Interviewer: The target is a MarR-family transcriptional regulator from bacteria; the sequence shown may be one domain of it.
Target sequence: MNKEDNLDLISAARFMDAVINMRNAIKQHFLQKIRHSELQDLTYEMFQVLAVLWKNKQMNQQDIANAIQKNKASMTPLIDNLCKRGLVSRMEDVNDRRNKIILLTEKGMQYQQIFRPMEDNFYKLLLSAISSKDLGFQANLLNRLANKAVTD
Starting binder sequence: SIIERLTEEQLAAIVRALQAKIRYLARQQQEAEAAGEGGPTGPAAQVRERLANEAVRKLLIYYERLMEVRREKARRRRQ

Predicted structure:
């Protein structure tokens, strides 16, 4: 391996480490905010389910599992816990009664309203460090790379 | 009270329509974000979210009534 190839690999490794560090920083940032709020009863996994549902409002259990990268078997106790807390509800899909749809409840929607200022403040933090245009460019780059990694 | 007069077929149609509306609003928001036409906290996103939340609240009400009607029909068939 020549010197130029070694430097290219070092740059790729540094990039990968930076992406992992950013993901972990985002996770720790929101966990800390959640622990000091009315949302403090949420585990990280419960928050992940709610975050996906806040965007979509209704999803089948398998699509939620795929979105947060959990297998179907680990999803059932997680959804049961959210149901017990009154944050989500199960319904049958009227087009396919074997298919269970997970819905936000009123309390689940109220939790989104509590979370929204935390999310907005994080967006403002990002915009204090980088322009909106550059954020958009970086988002497009990361999405393209993620798609390449998934399809290879 | 109007909900109590609806047939099973009418309730199922309303539930399907509400589910379709929720999917449409979520898709519209995703497309707007992808096009750079608004963030998840902008005015248009807030309107779409309010409408989606209203549709979810109605969906829960109509779905509960639909299940009551179906359970009642099942009881009558066992008589």
């Amino acid at each position: 391996m020549n010197k130029e190839d070694n430097l290219d690999l070092i740059s790729a490794a540094r990039f990968m480490d930076a992406v992992i560090n950013m993901r972990n920083a985002i996770k720790q940032h929101f966990l800390q905010k959640i622990r000091h709020s009315e949302l403090q009863d949420l585990t990280y996994e419960m928050f992940q389910v709610l975050a996906v549902l806040w965007k979509n409002k209704q999803m089948n259990q398998q699509d939620i599992a795929n979105a947060i990268q959990k297998n179907k078997a680990s999803m059932t106790p997680l959804i049961d816990n959210l149901c017990k807390r009154g944050l989500v509800s199960r319904m049958e899909d009227v087009n396919d009664r074997r298919n269970k749809i997970i819905l936000l409840t009123e309390k689940g929607m109220q939790y989104q309203q509590i979370f929204r200022p935390m999310e907005d403040n994080f967006y403002k933090l990002l915009l204090s460090a980088i322009s909106s245009k550059d954020l958009g460019f970086q988002a497009n780059l990361l999405n393209r790379l993620a798609n390449k990694a998934v399809t290879d | 009270s109007i909900i109590e007069r609806l047939t099973e077929e009418q309730l199922a149609a309303i539930v399907r329509a509400l589910q379709a509306k929720i999917r449409y609003l979520a898709r519209q928001q995703q497309e707007a974000e992808a096009a750079g036409e608004g963030g998840p906290t902008g005015p248009a996103a807030q309107v779409r979210e309010r409408l989606a939340n209203e549709a979810v609240r109605k969906l829960l009400i109509y779905y509960e009534r639909l299940m009551e009607v179906r359970r009642e029909k099942a009881r009558r068939r066992r008589q």
No laboratory binding data inform what follows: every structure and every effect is a computed prediction. The start is our first working design. Would you expect R23S/L60A to destabilise the binder–target complex?

Designer: Yes, the complex is predicted to be strongly destabilised, so the working design stays. In it, the binder's Arg23, on helix 1, makes only marginal contact with the target's Gln58, while Leu60, on helix 2, packs against the target's Leu103. The candidate has no reliably predicted placement, so its new contacts can't be read. Losing leucine's bulk may matter, but the two changes came together and neither can be blamed alone.

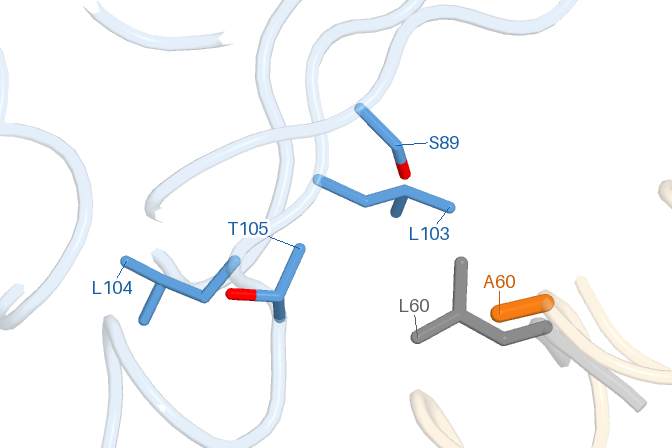
Close-up of L60A with target residues Ser89, Leu103, Leu104 and Thr105; the old side chain is gray, the new one orange and the target's residues blue. Throughout, dashed lines are the polar contacts of just the one model drawn; the discussion ignores those that don't recur across predictions.

Interviewer: Hey, A26I: good idea or bad idea for binding?

Designer: Good idea; predicted affinity rises, and this becomes the working design. Position 26 is on helix 1, where the small Ala26 only grazes the target's Lys55 and Asn56. Ile26 packs against Asn56 and Lys57, probably because it offers more nonpolar surface. That outweighs some modelled losses: Ile22 no longer touches Lys57, Gln30 drops its hydrogen bond to Asn56, and Pro40 leaves Tyr123.

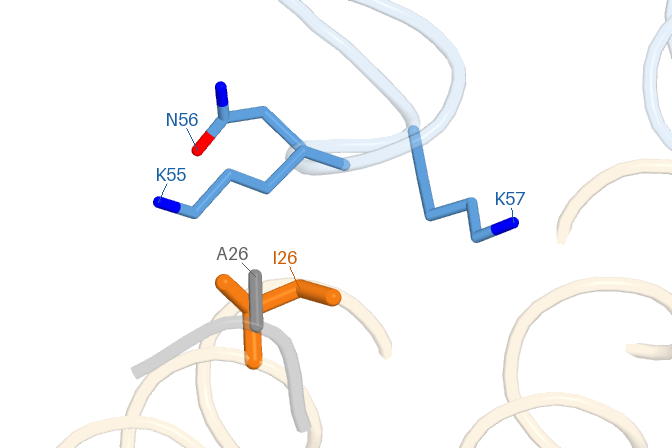
Close-up of A26I with target residues Lys55, Asn56 and Lys57.

Interviewer: Which direction does binding move with I22Q/I26T?

Designer: Sharply downward, by prediction, so the working design is unchanged. Both positions are on helix 1: Ile22 packs on the target's Gln58, and Ile26 on Asn56 and Lys57. Both changes swap a greasy side chain for a polar one, which may weaken that packing. The model doesn't settle on a binding arrangement for this candidate, so the cost can't be divided between them.

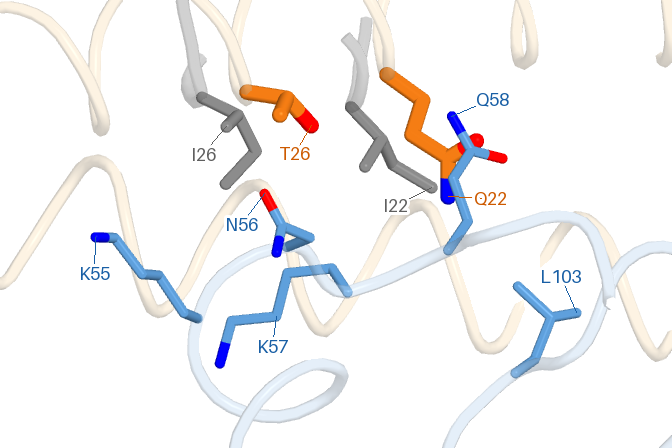
Close-up of I22Q and I26T, with the variant laid onto the earlier design's pose, and target residues Lys55, Asn56, Lys57, Gln58 and Leu103.

Interviewer: Does the I22M/L60G variant lose or gain affinity relative to the working design?

Designer: It is predicted to lose affinity, and it isn't carried forward. On helix 1, Met22 still packs on the target's Gln58, as Ile22 did. On helix 2, Gly60 has no side chain to replace Leu60's packing, leaving only slight contact with Leu103. Nearby, Ala52 and Val56 gain contact with Lys57, and Val56 also reaches Leu103. The visible loss is at 60, though the pairing prevents a firm verdict.

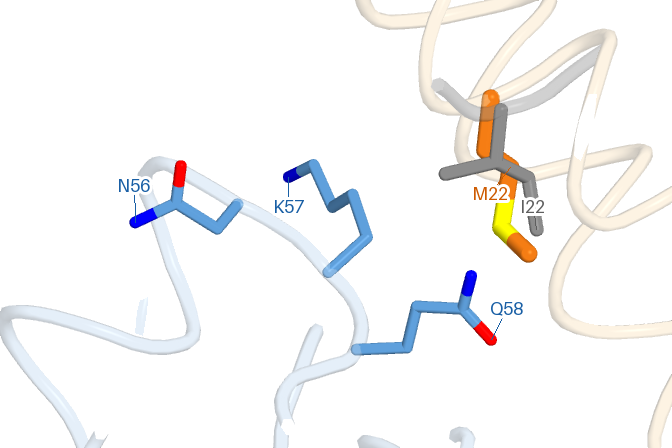
Close-up of I22M with target residues Asn56, Lys57 and Gln58.

Interviewer: Help me understand the effect of R16Y/R57Y on how well the binder recognises the target.

Designer: Recognition is expected to suffer badly, so the working design stands. Tyr16, on helix 1, keeps Arg16's contact with the target's Val94. On helix 2, Arg57 forms a salt bridge with Glu106 and packs on Met109; Tyr57 barely meets Glu106. Tyrosine has no positive charge to pair with that glutamate, a likely part of the problem, but the changes weren't separated here.

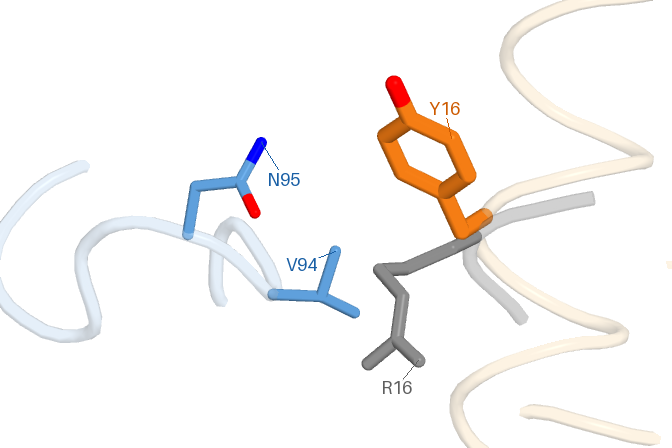
Close-up of R16Y with target residues Val94 and Asn95.

Interviewer: Would you expect L60Y to destabilise the complex?

Designer: No, predicted stability stays about the same, and the working design is kept. On helix 2, Leu60 packs on the target's Leu103. Tyr60 keeps that contact and adds packing on Leu104 and Thr105, plus hydrogen bonds to Ser89 and to the backbone of Leu103 and Leu104. Its size and hydroxyl plausibly allow the extra contacts, but nothing in them explains why there is no net gain.

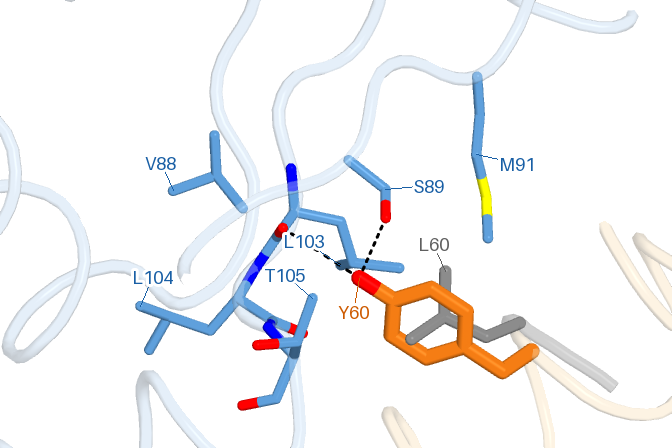
Close-up of L60Y with target residues Val88, Ser89, Met91, Leu103, Leu104 and Thr105.

Interviewer: Hey, N53L: good idea or bad idea for binding?

Designer: Bad idea; predicted binding drops a long way, and the working design remains. Asn53, on helix 2, hydrogen-bonds to the target's Lys57 and packs on Met109. Leucine can't make that side-chain hydrogen bond, which may be why the change is so costly. The candidate's own placement is too uncertain to show what replaces it.

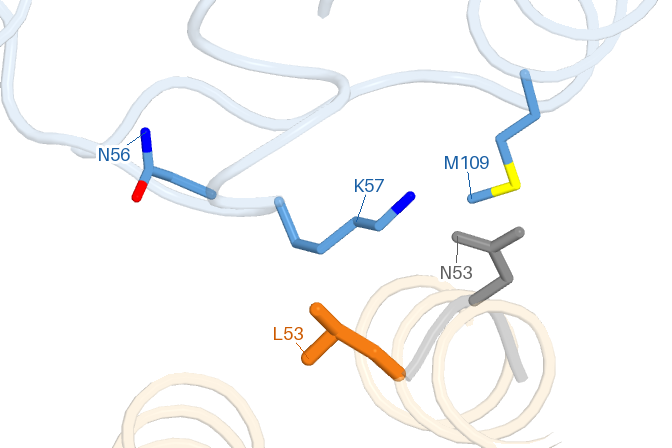
Close-up of N53L, with the variant laid onto the earlier design's pose, and target residues Asn56, Lys57 and Met109.

Interviewer: Which direction does binding move with A52M/Y63Q?

Designer: Well downward in the predictions, so neither change is kept. Both sit on helix 2. Met52 packs on the target's Lys57, which Ala52 only brushed. Tyr63 packs on Met91 and hydrogen-bonds to the backbone of Glu92; Gln63 keeps the packing but not the hydrogen bond. That loss may contribute, as may Ile26 leaving Lys57, but the pair can't be untangled.

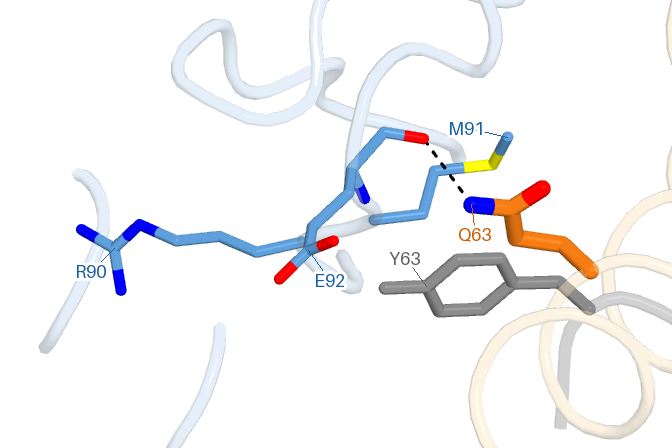
Close-up of Y63Q with target residues Arg90, Met91 and Glu92.

Interviewer: Does the R57D variant lose or gain affinity relative to the working design?

Designer: It loses a great deal of affinity, according to the model, and is dropped. This change stands alone. Arg57, on helix 2, pairs with the target's Glu106 and packs on Met109. Asp57 has only a faint contact with Met109, and neighbouring Val56 loses Met109 too. Putting a negative charge where a positive one faced glutamate probably turns attraction into repulsion.

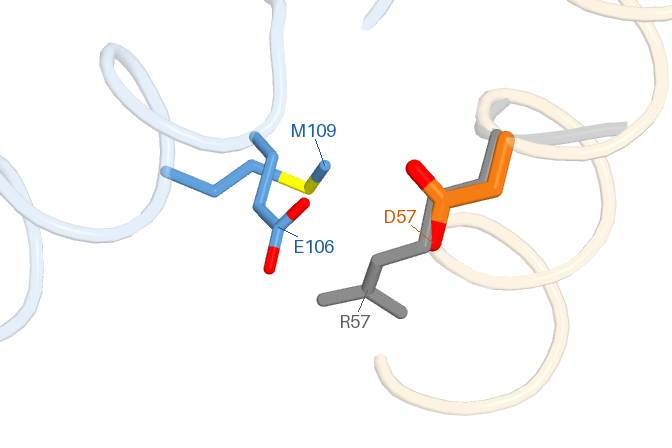
Close-up of R57D with target residues Glu106 and Met109.

Interviewer: How does N53W affect recognition of the target?

Designer: Recognition is predicted to suffer severely, and the working design holds. Trp53 packs on the target's Thr105, Glu106 and Met109, but Asn53's hydrogen bond to Lys57 is gone. The whole binder also shifts: on helix 1, Ile22 trades Gln58 for Met91, and Ile26 loses Asn56. Tryptophan's bulk may force that move, so more contact at one position doesn't mean a better interface.

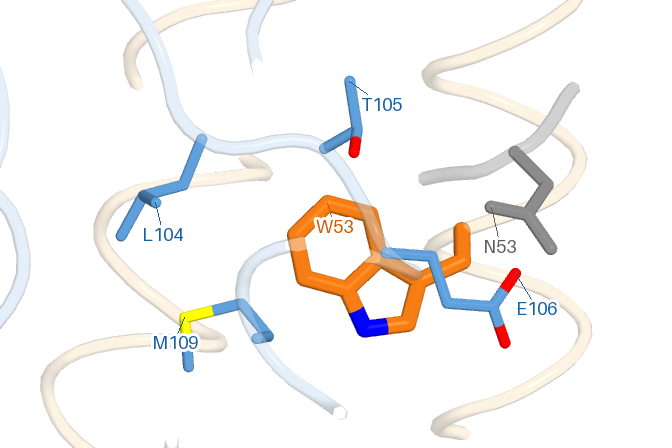
Close-up of N53W, with the old binder laid onto the new pose, and target residues Leu104, Thr105, Glu106 and Met109.

Interviewer: Would you expect R16K to destabilise the complex?

Designer: No, its computed stability is about the same, and the working design stays. On helix 1, Lys16 packs on the target's Val94 just as Arg16 does. Both side chains are long and positively charged, which probably makes them interchangeable here.

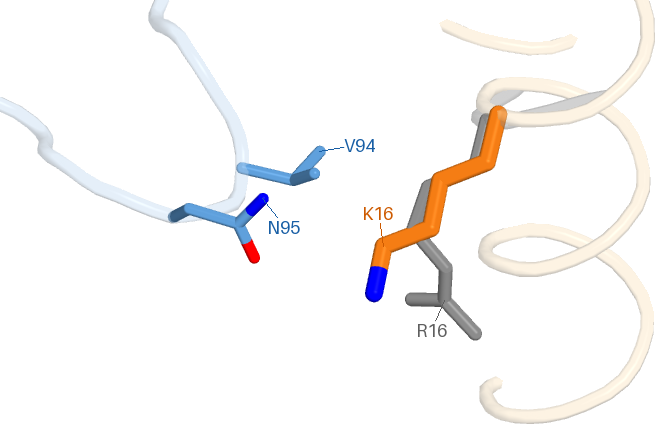
Close-up of R16K with target residues Val94 and Asn95.

Interviewer: Hey, I22F/L60A: good idea or bad idea for binding?

Designer: Bad idea; predicted binding falls heavily, and the working design is retained. Ile22, on helix 1, packs on the target's Gln58, and Leu60, on helix 2, on Leu103. No dependable placement emerges for the candidate, so the fate of those contacts is unknown. The smaller Ala60 may again fill too little space, but Phe22 could equally be at fault.

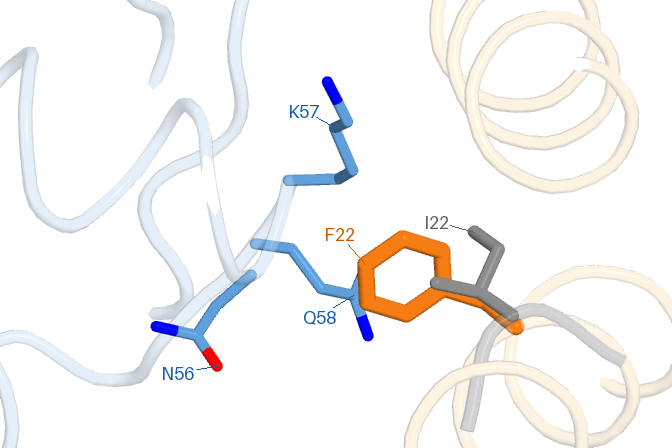
Close-up of I22F with target residues Asn56, Lys57 and Gln58.

Interviewer: Which direction does binding move with L60V?

Designer: Steeply downward, by prediction, so Leu60 remains in the working design. Here the position is tested alone. Val60 scarcely reaches the target's Leu103, and Arg16 loses Val94, while Ala52 gains packing on Lys57. Valine's shorter side chain probably can't fill leucine's place.

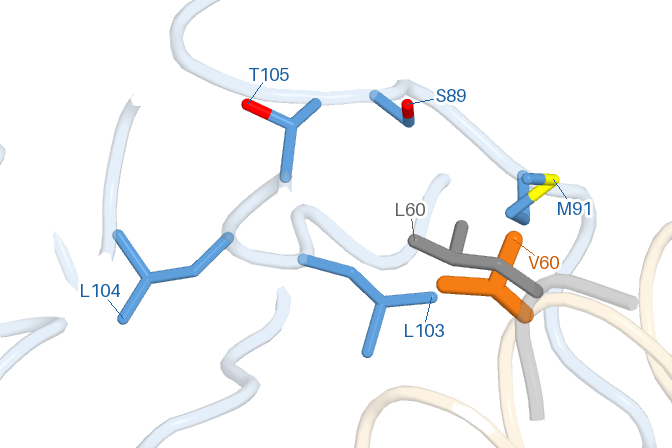
Close-up of L60V with target residues Ser89, Met91, Leu103, Leu104 and Thr105.

Interviewer: Does the Q30N/V56F variant lose or gain affinity relative to the working design?

Designer: It is predicted to lose much of its affinity, and it goes no further. On helix 1, Gln30's slight contact with the target's Asn56 disappears. On helix 2, Val56 packs on Met109, whereas Phe56 packs on Lys57, Leu103, Leu104 and Met109. Yet the binder shifts, and Val15 and Arg16 lose Val94. Phenylalanine's size may drive that shift, though the changes came as a pair.

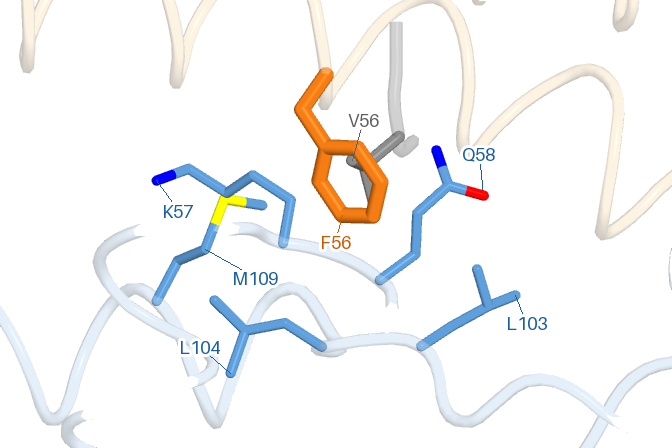
Close-up of V56F with target residues Lys57, Gln58, Leu103, Leu104 and Met109.

Interviewer: What does V15I/V47R do to recognition of the target?

Designer: Recognition is expected to improve, and this becomes the working design. On helix 1, Val15 packs on the target's Val94; Ile15 keeps that and adds Met91, plausibly through its extra nonpolar bulk. Position 47, on helix 2, has no steady target contact before or after. Gln19 also gains a side-chain hydrogen bond to Gln58, and Tyr63 packs on Glu92. The contacts point towards V15I, but don't prove it earns the credit.

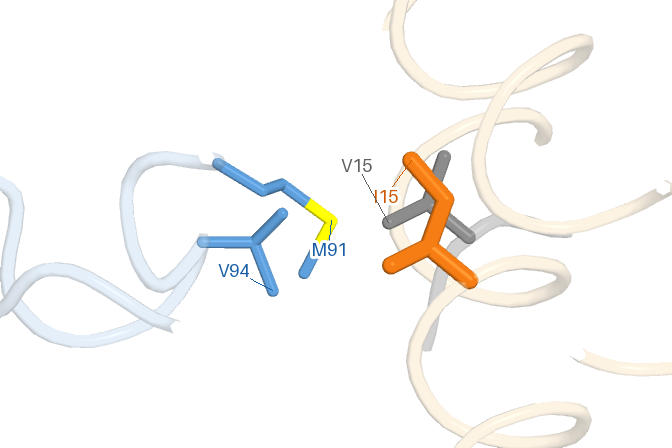
Close-up of V15I with target residues Met91 and Val94.

Interviewer: Would you expect A35R to destabilise the complex?

Designer: No, predicted stability is about the same, and the working design is unchanged. Position 35, at the far end of helix 1, has no steady target contact with either alanine or arginine, which fits the flat result.

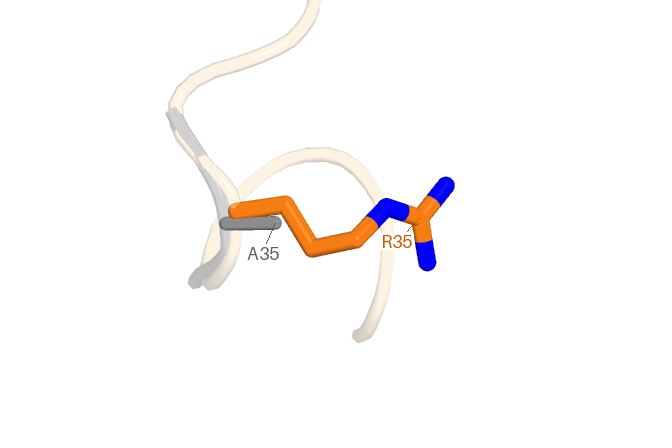
Close-up of A35R, with no target residue close enough to be drawn.

Interviewer: Hey, Q19M/M67Q: good idea or bad idea for binding?

Designer: Good idea; predicted affinity rises, and the candidate becomes the working design. On helix 1, Gln19 hydrogen-bonds to the target's Gln58 through both backbone and side chain. Met19 keeps the backbone bond, gives up the side-chain one and packs on Met91, a suitable nonpolar partner. Position 67, on helix 2, lacks steady contact either way. Elsewhere, Arg16 reaches Asn95, and Arg70 pairs with Glu92 and packs on Arg97. The two changes remain unseparated.

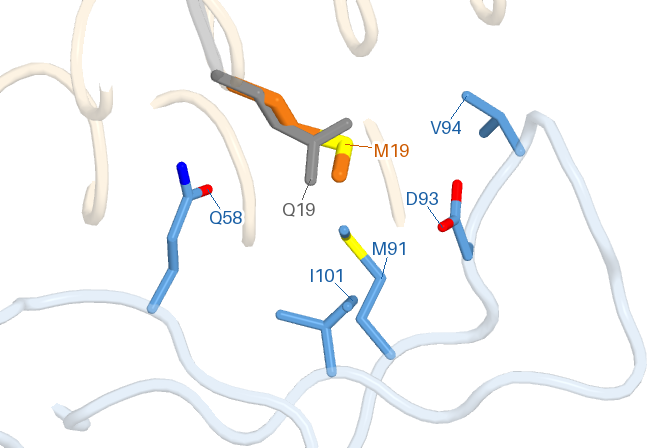
Close-up of Q19M with target residues Gln58, Met91, Asp93, Val94 and Ile101.

Interviewer: So which design finishes best overall?

Designer: That one, carrying A26I, V15I/V47R and Q19M/M67Q. It is predicted to be far better than the start.
Final binder sequence: SIIERLTEEQLAAIIRALMAKIRYLIRQQQEAEAAGEGGPTGPAAQRRERLANEAVRKLLIYYERLQEVRREKARRRRQ

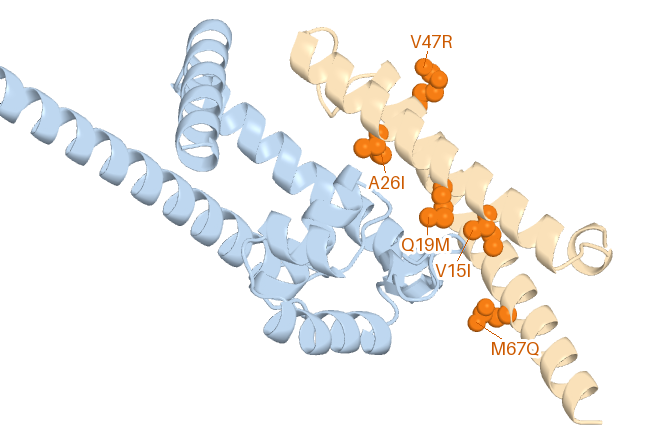
The whole final complex, with the target pale blue, the binder pale orange and the side chains that differ from the start shown as orange spheres.

Interviewer: What does this target want from a binder?

Designer: The predictions favour two helices with different jobs. On helix 1, they favour nonpolar side chains at 15, 19, 22 and 26, lying against the target's Met91, Val94, Gln58, Asn56 and Lys57. The support is clearest at 26, where isoleucine was tested alone; 15 and 19 improved only alongside other changes, and 22 was never isolated. Position 16 accepts arginine or lysine.

On helix 2, keep Asn53 for the target's Lys57 and Met109, since both leucine and tryptophan fare far worse. Keep a positive charge at 57 to face Glu106; aspartate there is heavily penalised. Position 60 needs reach towards Leu103: leucine and tyrosine are about equal, valine is much worse, and the alanine and glycine candidates also fall, though in company. Tyr63 looks worth keeping for Met91 and Glu92, with the same caution. Glu49, modelled in salt bridges with Lys57 and Arg116, was never varied, so its importance is untested.

Avoid trimming 60, reversing the charge at 57, or adding bulk at 53 just to gain contacts. A larger side chain helps, in these predictions, only when the rest of the interface stays in place.